# Designing a minibinder against an MMB_0454 family protein

A tyrosine on an exposed strand is the landmark of this site on an MMB_0454 family protein from Mycoplasmatota. Nearby lies a helix bearing two phenylalanines, and charged loops flank the strand.

Target sequence: MNYVIVNYGLNQVYTVYKQAFIQTIKAVFSKNPNVKLENNIEIKFNSTNTNISMILSFFTIENKKDFTTIFNNLINSLKETINLLIGTEPENISLLYKGKIANKKN

Starting binder, 79 residues: NEEEESEEERERRRREVIEAALQLLLAALQQEKDQKTDVTIEMEIDDPEMAEIAEELVKEYGTPLKIIPRPKDEEEKKN

Predicted complex (target, then binder):
């Protein structure tokens, strides 16, 4: 129920559990200085256990970058990291933008 | 204790919310046209008045972005 089964050849399969998806999504956000993930990742598995959808809430960190660029880069990073993990892009990405937060750690 | 914003501060916050909503709308429109992946973009707005303003703006562009007003202690009831 909380996994994807990946076929990668001649009767070989492996299983990707929910925690792996959570870890790789967190990594996308930790590598991106323009966004911060709210610690509430929802992963949905499709009925055939071949793919996922994700529901994420996040903030932007106050900076001078264009929001459109930030969001498109985030979406593309999420697609790429899932593709590396299961060989296909996710079925759905739902992003809830919760606002800006200040970058005040100086 | 809650401070009341000046009119200048309120107008600045209004402009920031509108700008963010427009940029999110643009991102949603770009994603809508292309993908193996279905992308949904939503924006949460704490202030109900500003949420209404943002919803009005987004509605003019065919609503590929959804504005989410933050519910306080609203119980989910459906009749």
């Amino acid at each position: 129920m909380n996994y994807v089964i990946v076929n990668y050849g001649l009767n070989q399969v492996y299983t990707v559990y929910k925690q792996a998806f959570i870890q790789t999504i967190k990594a996308v956000f930790s590598k991106n200085p323009n966004v911060k993930l709210e610690n509430n990742i929802e992963i949905k598995f499709n009925s055939t256990n071949t793919n996922i959808s994700m529901i994420l809430s996040f903030f932007t960190i106050e900076n001078k970058k264009d929001f459109t660029t930030i969001f498109n880069n985030l979406i593309n990073s999420l697609k790429e990291t899932i593709n590396l993990l299961i060989g296909t892009e996710p079925e759905n990405i739902s992003l809830l933008y919760k606002g800006k937060i200040a970058n005040k750690k100086n | 204790n809650e401070e009341e914003e000046s009119e200048e501060e309120r107008e600045r916050r209004r402009r920031e919310v509108i700008e963010a909503a427009l940029q999110l709308l643009l991102a949603a429109l770009q994603q809508e046209k292309d993908q193996k992946t279905d992308v949904t973009i939503e924006m949460e707005i704490d202030d109900p008045e500003m949420a209404e303003i943002a919803e009005e703006l987004v509605k003019e562009y065919g609503t590929p972005l959804k504005i989410i007003p933050r519910p306080k202690d609203e119980e989910e009831k459906k009749n």

The binder's first strand pairs with the target strand ending at Tyr97, while its first helix rests against the target's Phe67 and Phe71. All structures and outcomes here are computed, with each verdict coming from a predicted interface score rather than an experiment.

Every mutation is in the binder. Each variant is built on and compared with the baseline, the best design so far.

## Glutamine 23 to alanine

What happens when glutamine 23, in the first helix, becomes alanine? The predicted gain is large, and this variant becomes the baseline. Gln23 packs on the target's Phe67 and hydrogen-bonds to the backbone there and at Thr68. Ala23 gives up those bonds but nestles against Phe67, Thr68 and Phe71, while the binder's Glu19 also reaches Phe67. A small nonpolar side chain probably fits this aromatic patch better, even though the binder loses contacts at Ala27 and Gln31.

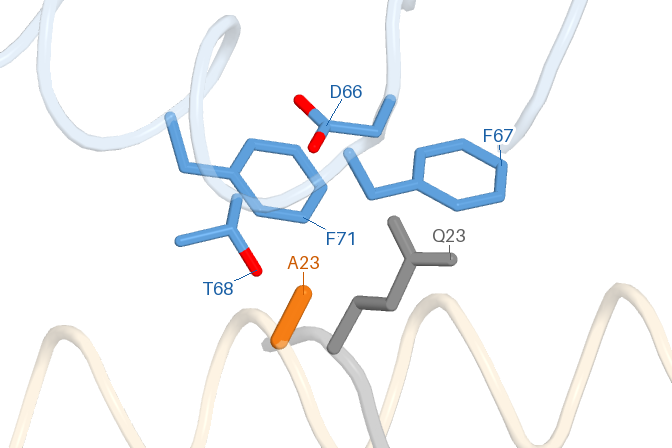
Glutamine 23 (gray) to alanine (orange), with target residues Asp66, Phe67, Thr68 and Phe71 in blue. Each close-up shows one of several predicted models, with close polar atoms joined by dashes; the text follows the consensus of the predictions, so the two can differ.

## Lysine 36 to leucine

How does the loop respond to changing lysine 36 to leucine? The variant is far inferior by the score and is dropped. Lys36 lies against the target's Glu89, whereas with leucine the binder finds no reliable placement. A positive charge may suit this acidic neighbor, but the uncertain structure cannot confirm that.

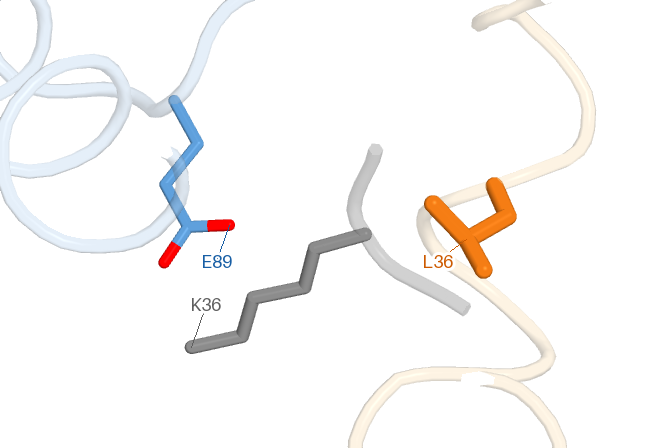
Lysine 36 to leucine, overlaid on the earlier pose beside target Glu89.

## Threonine 37 to methionine

What about the next loop residue, threonine 37, changed to methionine? This is predicted to be very damaging and is not kept. Thr37 packs on the target's Lys79, Pro90, Asn92 and Ile93, and hydrogen-bonds to Glu89 and the Pro90 backbone. Methionine retains most of the packing but neither bond, suggesting that this niche favors a compact side chain with a hydroxyl.

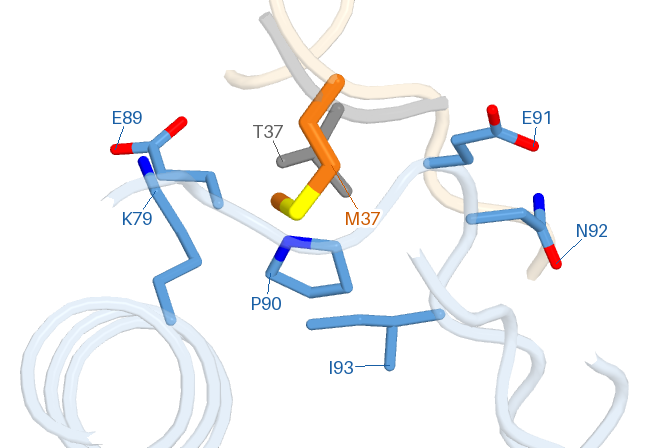
Threonine 37 to methionine, with target Lys79 and Glu89 through Ile93.

## Glutamate 44 to glycine

What follows from changing glutamate 44, in the paired strand, to glycine? A large predicted loss leaves the baseline unchanged. The backbone still bonds to the target's Tyr97, but the packing and salt bridge with Lys98 disappear. Losing that charge pair probably matters, and glycine's flexibility may also loosen the strand.

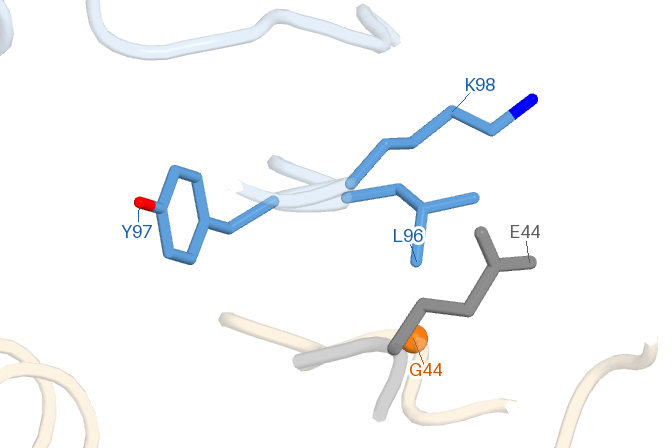
Glutamate 44 to glycine, with target Leu96, Tyr97 and Lys98.

## Glutamate 16 to tyrosine and aspartate 34 to tryptophan

How do glutamate 16 to tyrosine and aspartate 34 to tryptophan fare together? The pair is far inferior by the score and is discarded. Helix residue Glu16 forms a salt bridge with the target's Lys100, and loop residue Asp34 forms one with Lys79. Tyr16 instead packs on Phe67 and Lys100 and hydrogen-bonds to Tyr97 and the Lys100 backbone, while Trp34 makes no lasting contact. The lost bridges are a plausible cause, but neither mutation can be blamed alone.

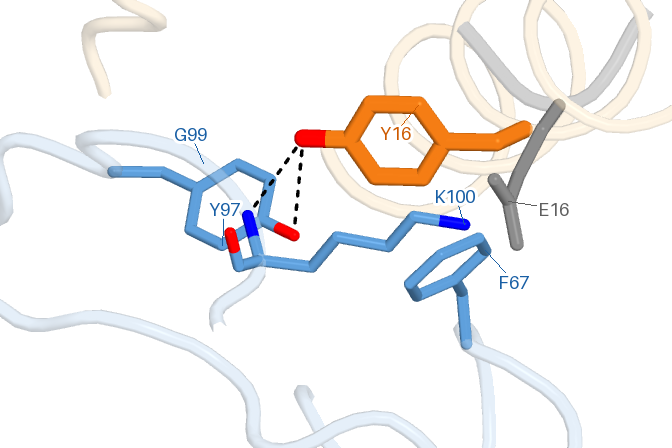
Glutamate 16 to tyrosine, with target Phe67, Tyr97, Gly99 and Lys100.

## Glutamine 31 to methionine

What does changing helix residue glutamine 31 to methionine do? It brings a large predicted loss and is rejected. Gln31 hydrogen-bonds to the target's Lys79, whereas methionine packs on Ile75. The nonpolar contact seems a poor exchange for an amide that can accept a bond from lysine.

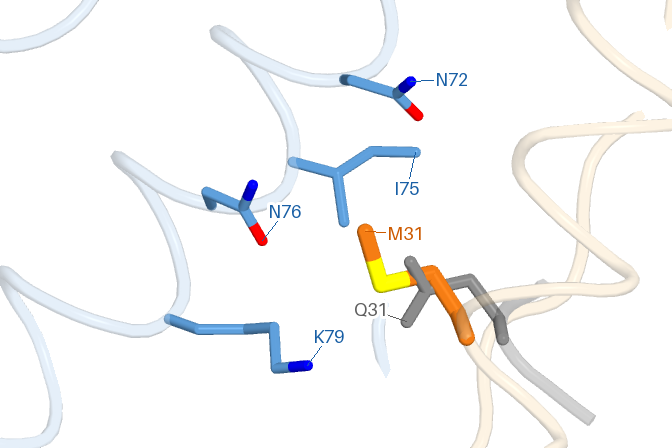
Glutamine 31 to methionine, with target Asn72, Ile75, Asn76 and Lys79.

## Threonine 40 to asparagine

How does the paired strand take threonine 40 to asparagine? The mutation is predicted to be advantageous and joins Ala23 in the baseline. Both residues make backbone bonds with the target's Ile93 and Leu95 and pack on Ser94. The new contact is nearby, a hydrogen bond from the binder's Asp38 to the target's Asn92, so the benefit may be indirect.

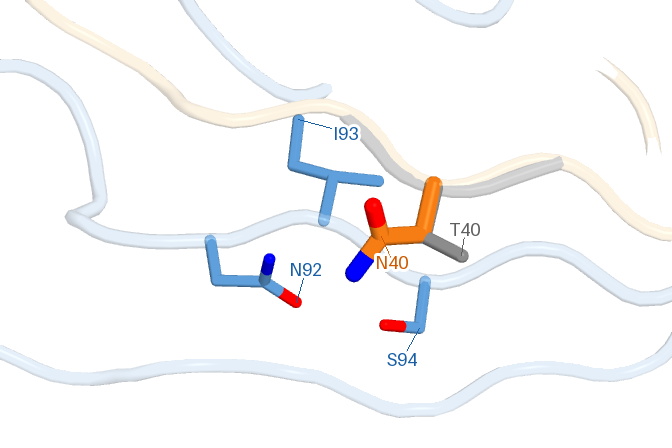
Threonine 40 to asparagine, with target Asn92, Ile93 and Ser94.

## Leucine 26 to glutamate

What results when helix residue leucine 26 becomes glutamate? The variant is inferior by the score and is set aside. Leucine only grazes the target's Thr68, while glutamate hydrogen-bonds to it. The contacts do not explain the loss, though a charged group may pay more for shedding water than the bond returns.

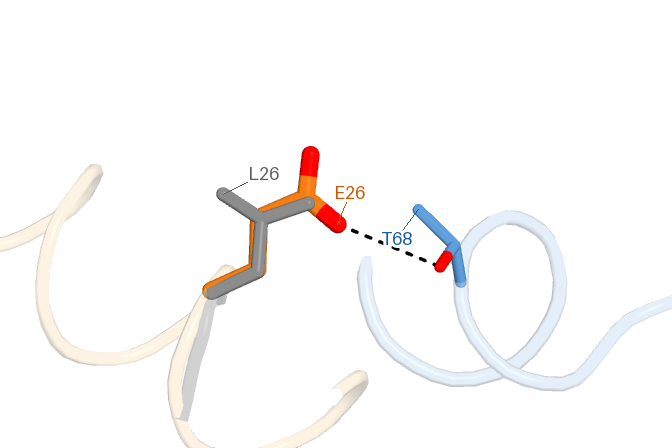
Leucine 26 to glutamate, with target Thr68.

## Alanine 27 to isoleucine and isoleucine 68 to glutamate

What is the joint effect of alanine 27 to isoleucine and isoleucine 68 to glutamate? It is a predicted loss, and the baseline stands. Helix residue Ala27 brushes the target's Phe71, Asn72 and Ile75. Isoleucine packs on Phe71 and Asn72, but the binder's Gln30 loses its hydrogen bond to Asn72. In the binder's second strand, position 68 only skims the target's Leu96 with either residue. A charge beside that leucine may be unfavorable, but the two effects cannot be separated.

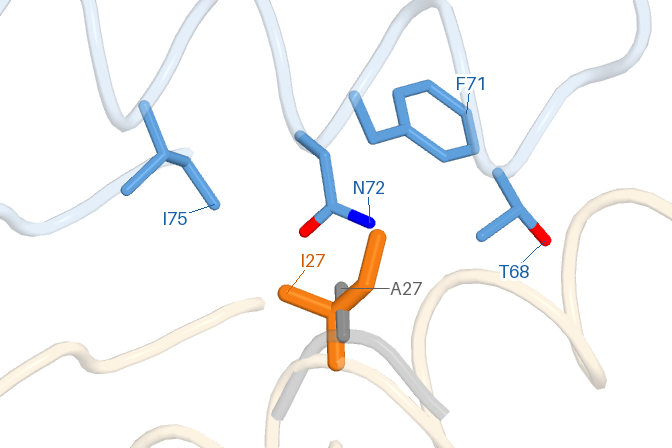
Alanine 27 to isoleucine, with target Thr68, Phe71, Asn72 and Ile75.

## Methionine 43 to leucine

How does changing strand residue methionine 43 to leucine turn out? It is predicted to be very damaging and is not retained. Both side chains pack on the target's Tyr97. Elsewhere the binder gains some contacts, but its Asp34 loses the bridge to the target's Lys79 and its Lys36 leaves Glu89. Branched leucine may shift how the binder sits.

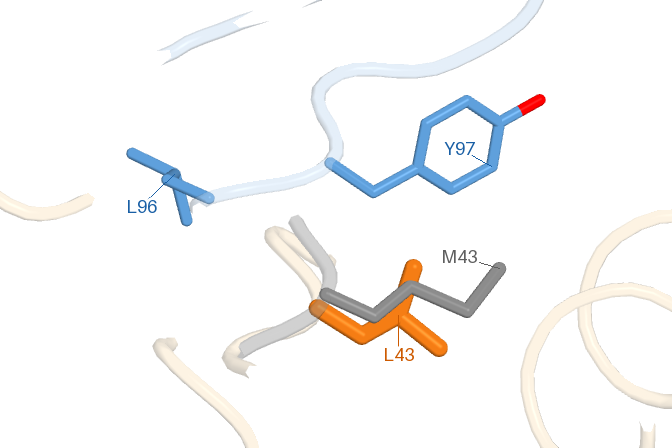
Methionine 43 to leucine, with target Leu96 and Tyr97.

## Alanine 27 to threonine

What does alanine 27 to threonine do in the helix? The mutation is predicted to be tolerated, with no clear change, so alanine stays. Threonine touches the target's Phe71, Asn72 and Ile75 as lightly as alanine does, and also skims Thr68. There appears to be spare room here.

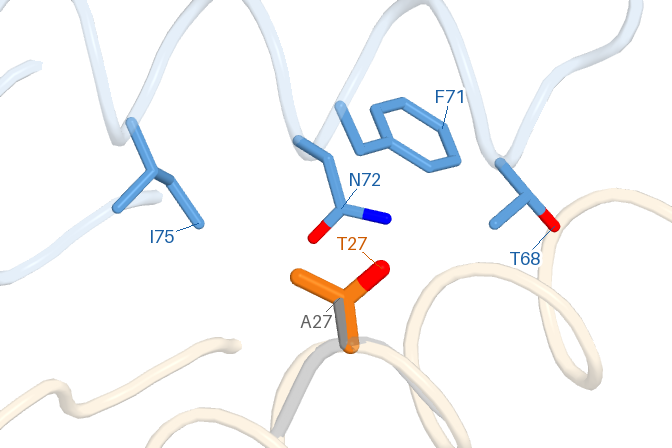
Alanine 27 to threonine, with target Thr68, Phe71, Asn72 and Ile75.

## Methionine 43 to glutamine

And if methionine 43 becomes glutamine? The result is a predicted loss, smaller than with leucine, and methionine remains. Glutamine still packs on the target's Tyr97, which the binder's Ala20 now touches too. Since glutamine is unbranched near the backbone but polar, the two replacements suggest that both methionine's shape and its nonpolar character matter.

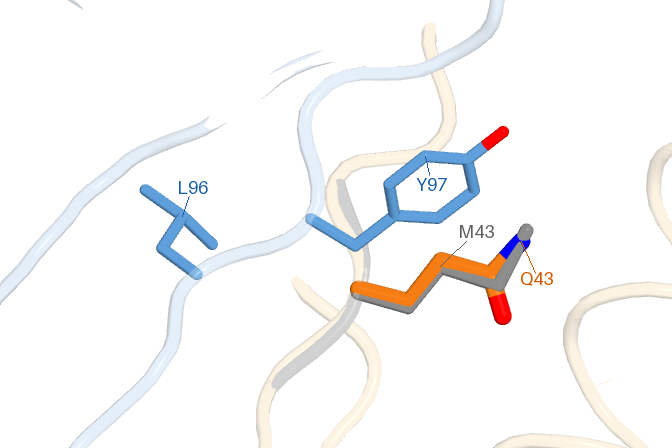
Methionine 43 to glutamine, with target Leu96 and Tyr97.

## Alanine 27 to isoleucine and glutamate 42 to alanine

What comes of combining alanine 27 to isoleucine with glutamate 42 to alanine? The variant is superior by the score, and both mutations enter the baseline. Ile27 turns light contact into packing on the target's Thr68, Phe71 and Asn72, again at the cost of the binder's Gln30 bond. Strand residue Ala42 keeps the backbone bonds to the target's Leu95 and Tyr97 but loses glutamate's packing on Leu96. Fuller helix packing or removing a charge beside leucine could help. Ile27 also appears in an inferior pair, so its partner seems to matter, but neither mutation is tested alone.

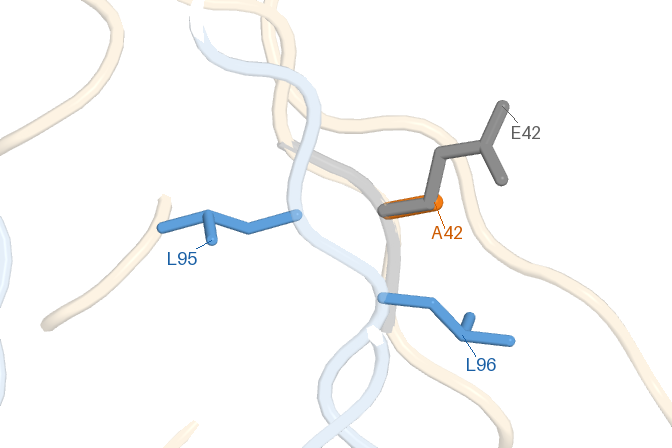
Glutamate 42 to alanine, with target Leu95 and Leu96.

## Lysine 78 to methionine

What happens near the binder's C-terminus when lysine 78 becomes methionine? The score is essentially unmoved, and the mutation is not adopted. Neither residue keeps contact with the target, which probably explains the indifference.

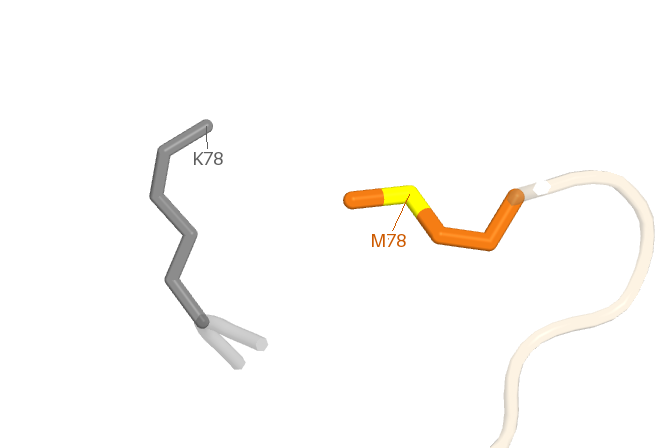
Lysine 78 to methionine, with the old binder overlaid on the new pose and no target residue nearby.

## Lysine 36 to arginine

How does lysine 36 to arginine compare with the baseline? It is predicted to be tolerated without a clear gain, so lysine stays. Arginine keeps the packing on the target's Glu89 and adds a salt bridge. Given the large loss with leucine, this loop position appears to favor a long, positive side chain.

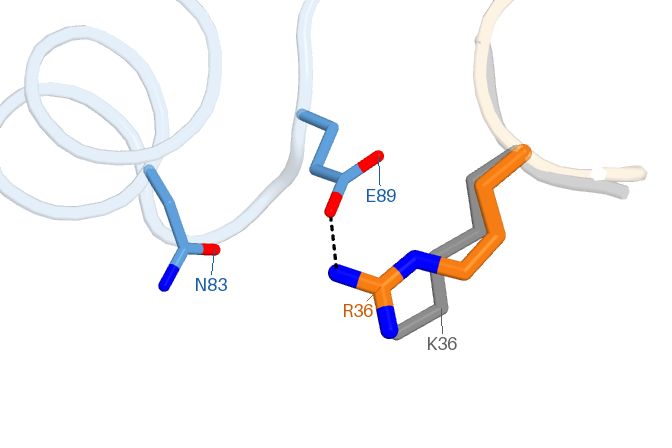
Lysine 36 to arginine, with target Asn83 and Glu89.

## Leucine 24 to alanine

What is the effect of changing helix residue leucine 24 to alanine? A large predicted loss rules the variant out. Leu24 packs on the target's Phe71 and Tyr97, linking its helix and strand, while alanine only just reaches Phe71. The binder's Ile27 and Val39 gain contact with the target's Ile75, apparently too little to make up for the missing bulk.

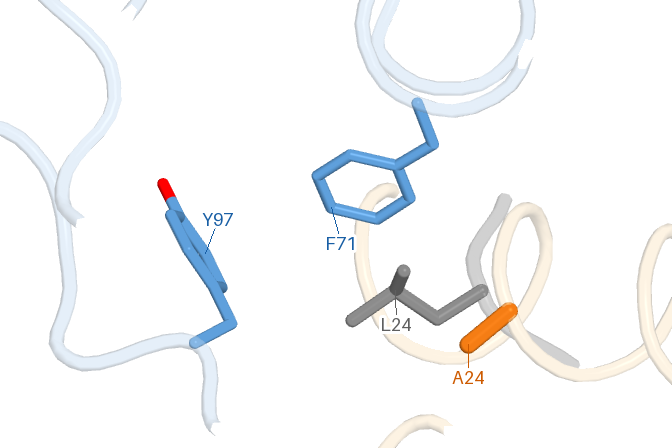
Leucine 24 to alanine, with target Phe71 and Tyr97.

## Arginine 12 to tyrosine

What does arginine 12 to tyrosine do early in the helix? The prediction is neutral, and arginine is retained. Neither side chain engages the target consistently, and a new contact between the binder's Ala20 and the target's Phe71 brings no evident benefit.

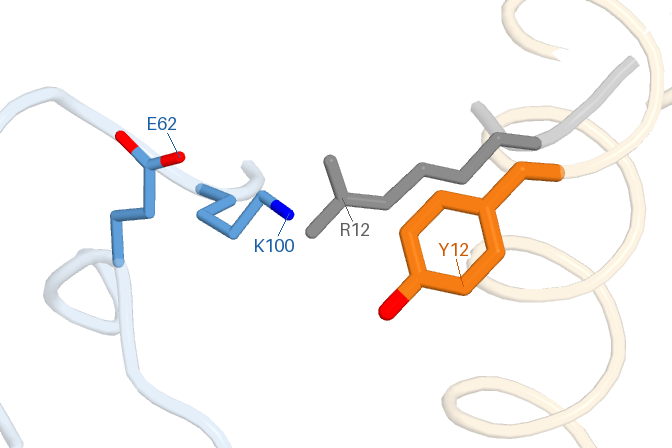
Arginine 12 to tyrosine, with target Glu62 and Lys100.

## Asparagine 1 to serine

How does asparagine 1 to serine fare at the N-terminus? The variant is about level by the score and is not carried forward. Both residues lack a lasting target contact, so there is probably little to gain or lose.

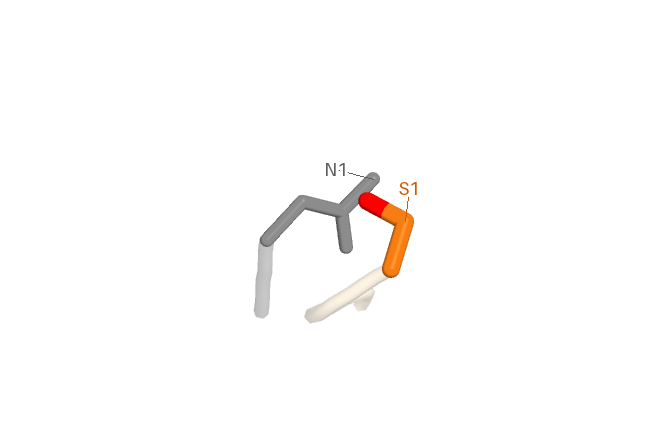
Asparagine 1 to serine, with no target residue nearby.

## The final design

The best design carries glutamine 23 to alanine, alanine 27 to isoleucine, threonine 40 to asparagine and glutamate 42 to alanine. It is far superior to the start by the score, and its interface is predicted with confidence.

Final sequence: NEEEESEEERERRRREVIEAALALLLIALQQEKDQKTDVNIAMEIDDPEMAEIAEELVKEYGTPLKIIPRPKDEEEKKN

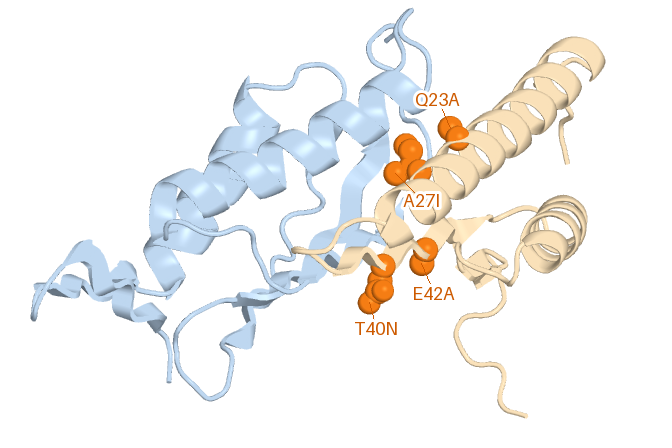
The final complex, with the target pale blue, the binder pale orange and the changed side chains as orange spheres.

## What this target wants from a binder

The predictions favor a closely fitted, nonpolar helix face over the target's Phe67, Phe71 and Tyr97. On the binder, that means a small residue at 23 and leucine's bulk at 24. Position 27 accepts alanine or threonine, while isoleucine there is favored when paired with alanine at 42.

The binder's strand from 38 to 44 pairs through its backbone with the target's Glu91 through Tyr97. It does best with asparagine at 40, methionine at 43 against Tyr97, and glutamate at 44 facing Lys98.

Around this core, the predictions favor polar partners: binder Gln31 for the target's Lys79, Thr37 for Glu89 and Pro90, and lysine or arginine at 36 beside Glu89. The binder's acidic residues at 16 and 34 also seem worth keeping, though they are only tested together. Avoid trading these polar contacts for hydrophobic bulk, shrinking position 24 or placing glutamate at 26. The changes at binder positions 1, 12 and 78 make little predicted difference.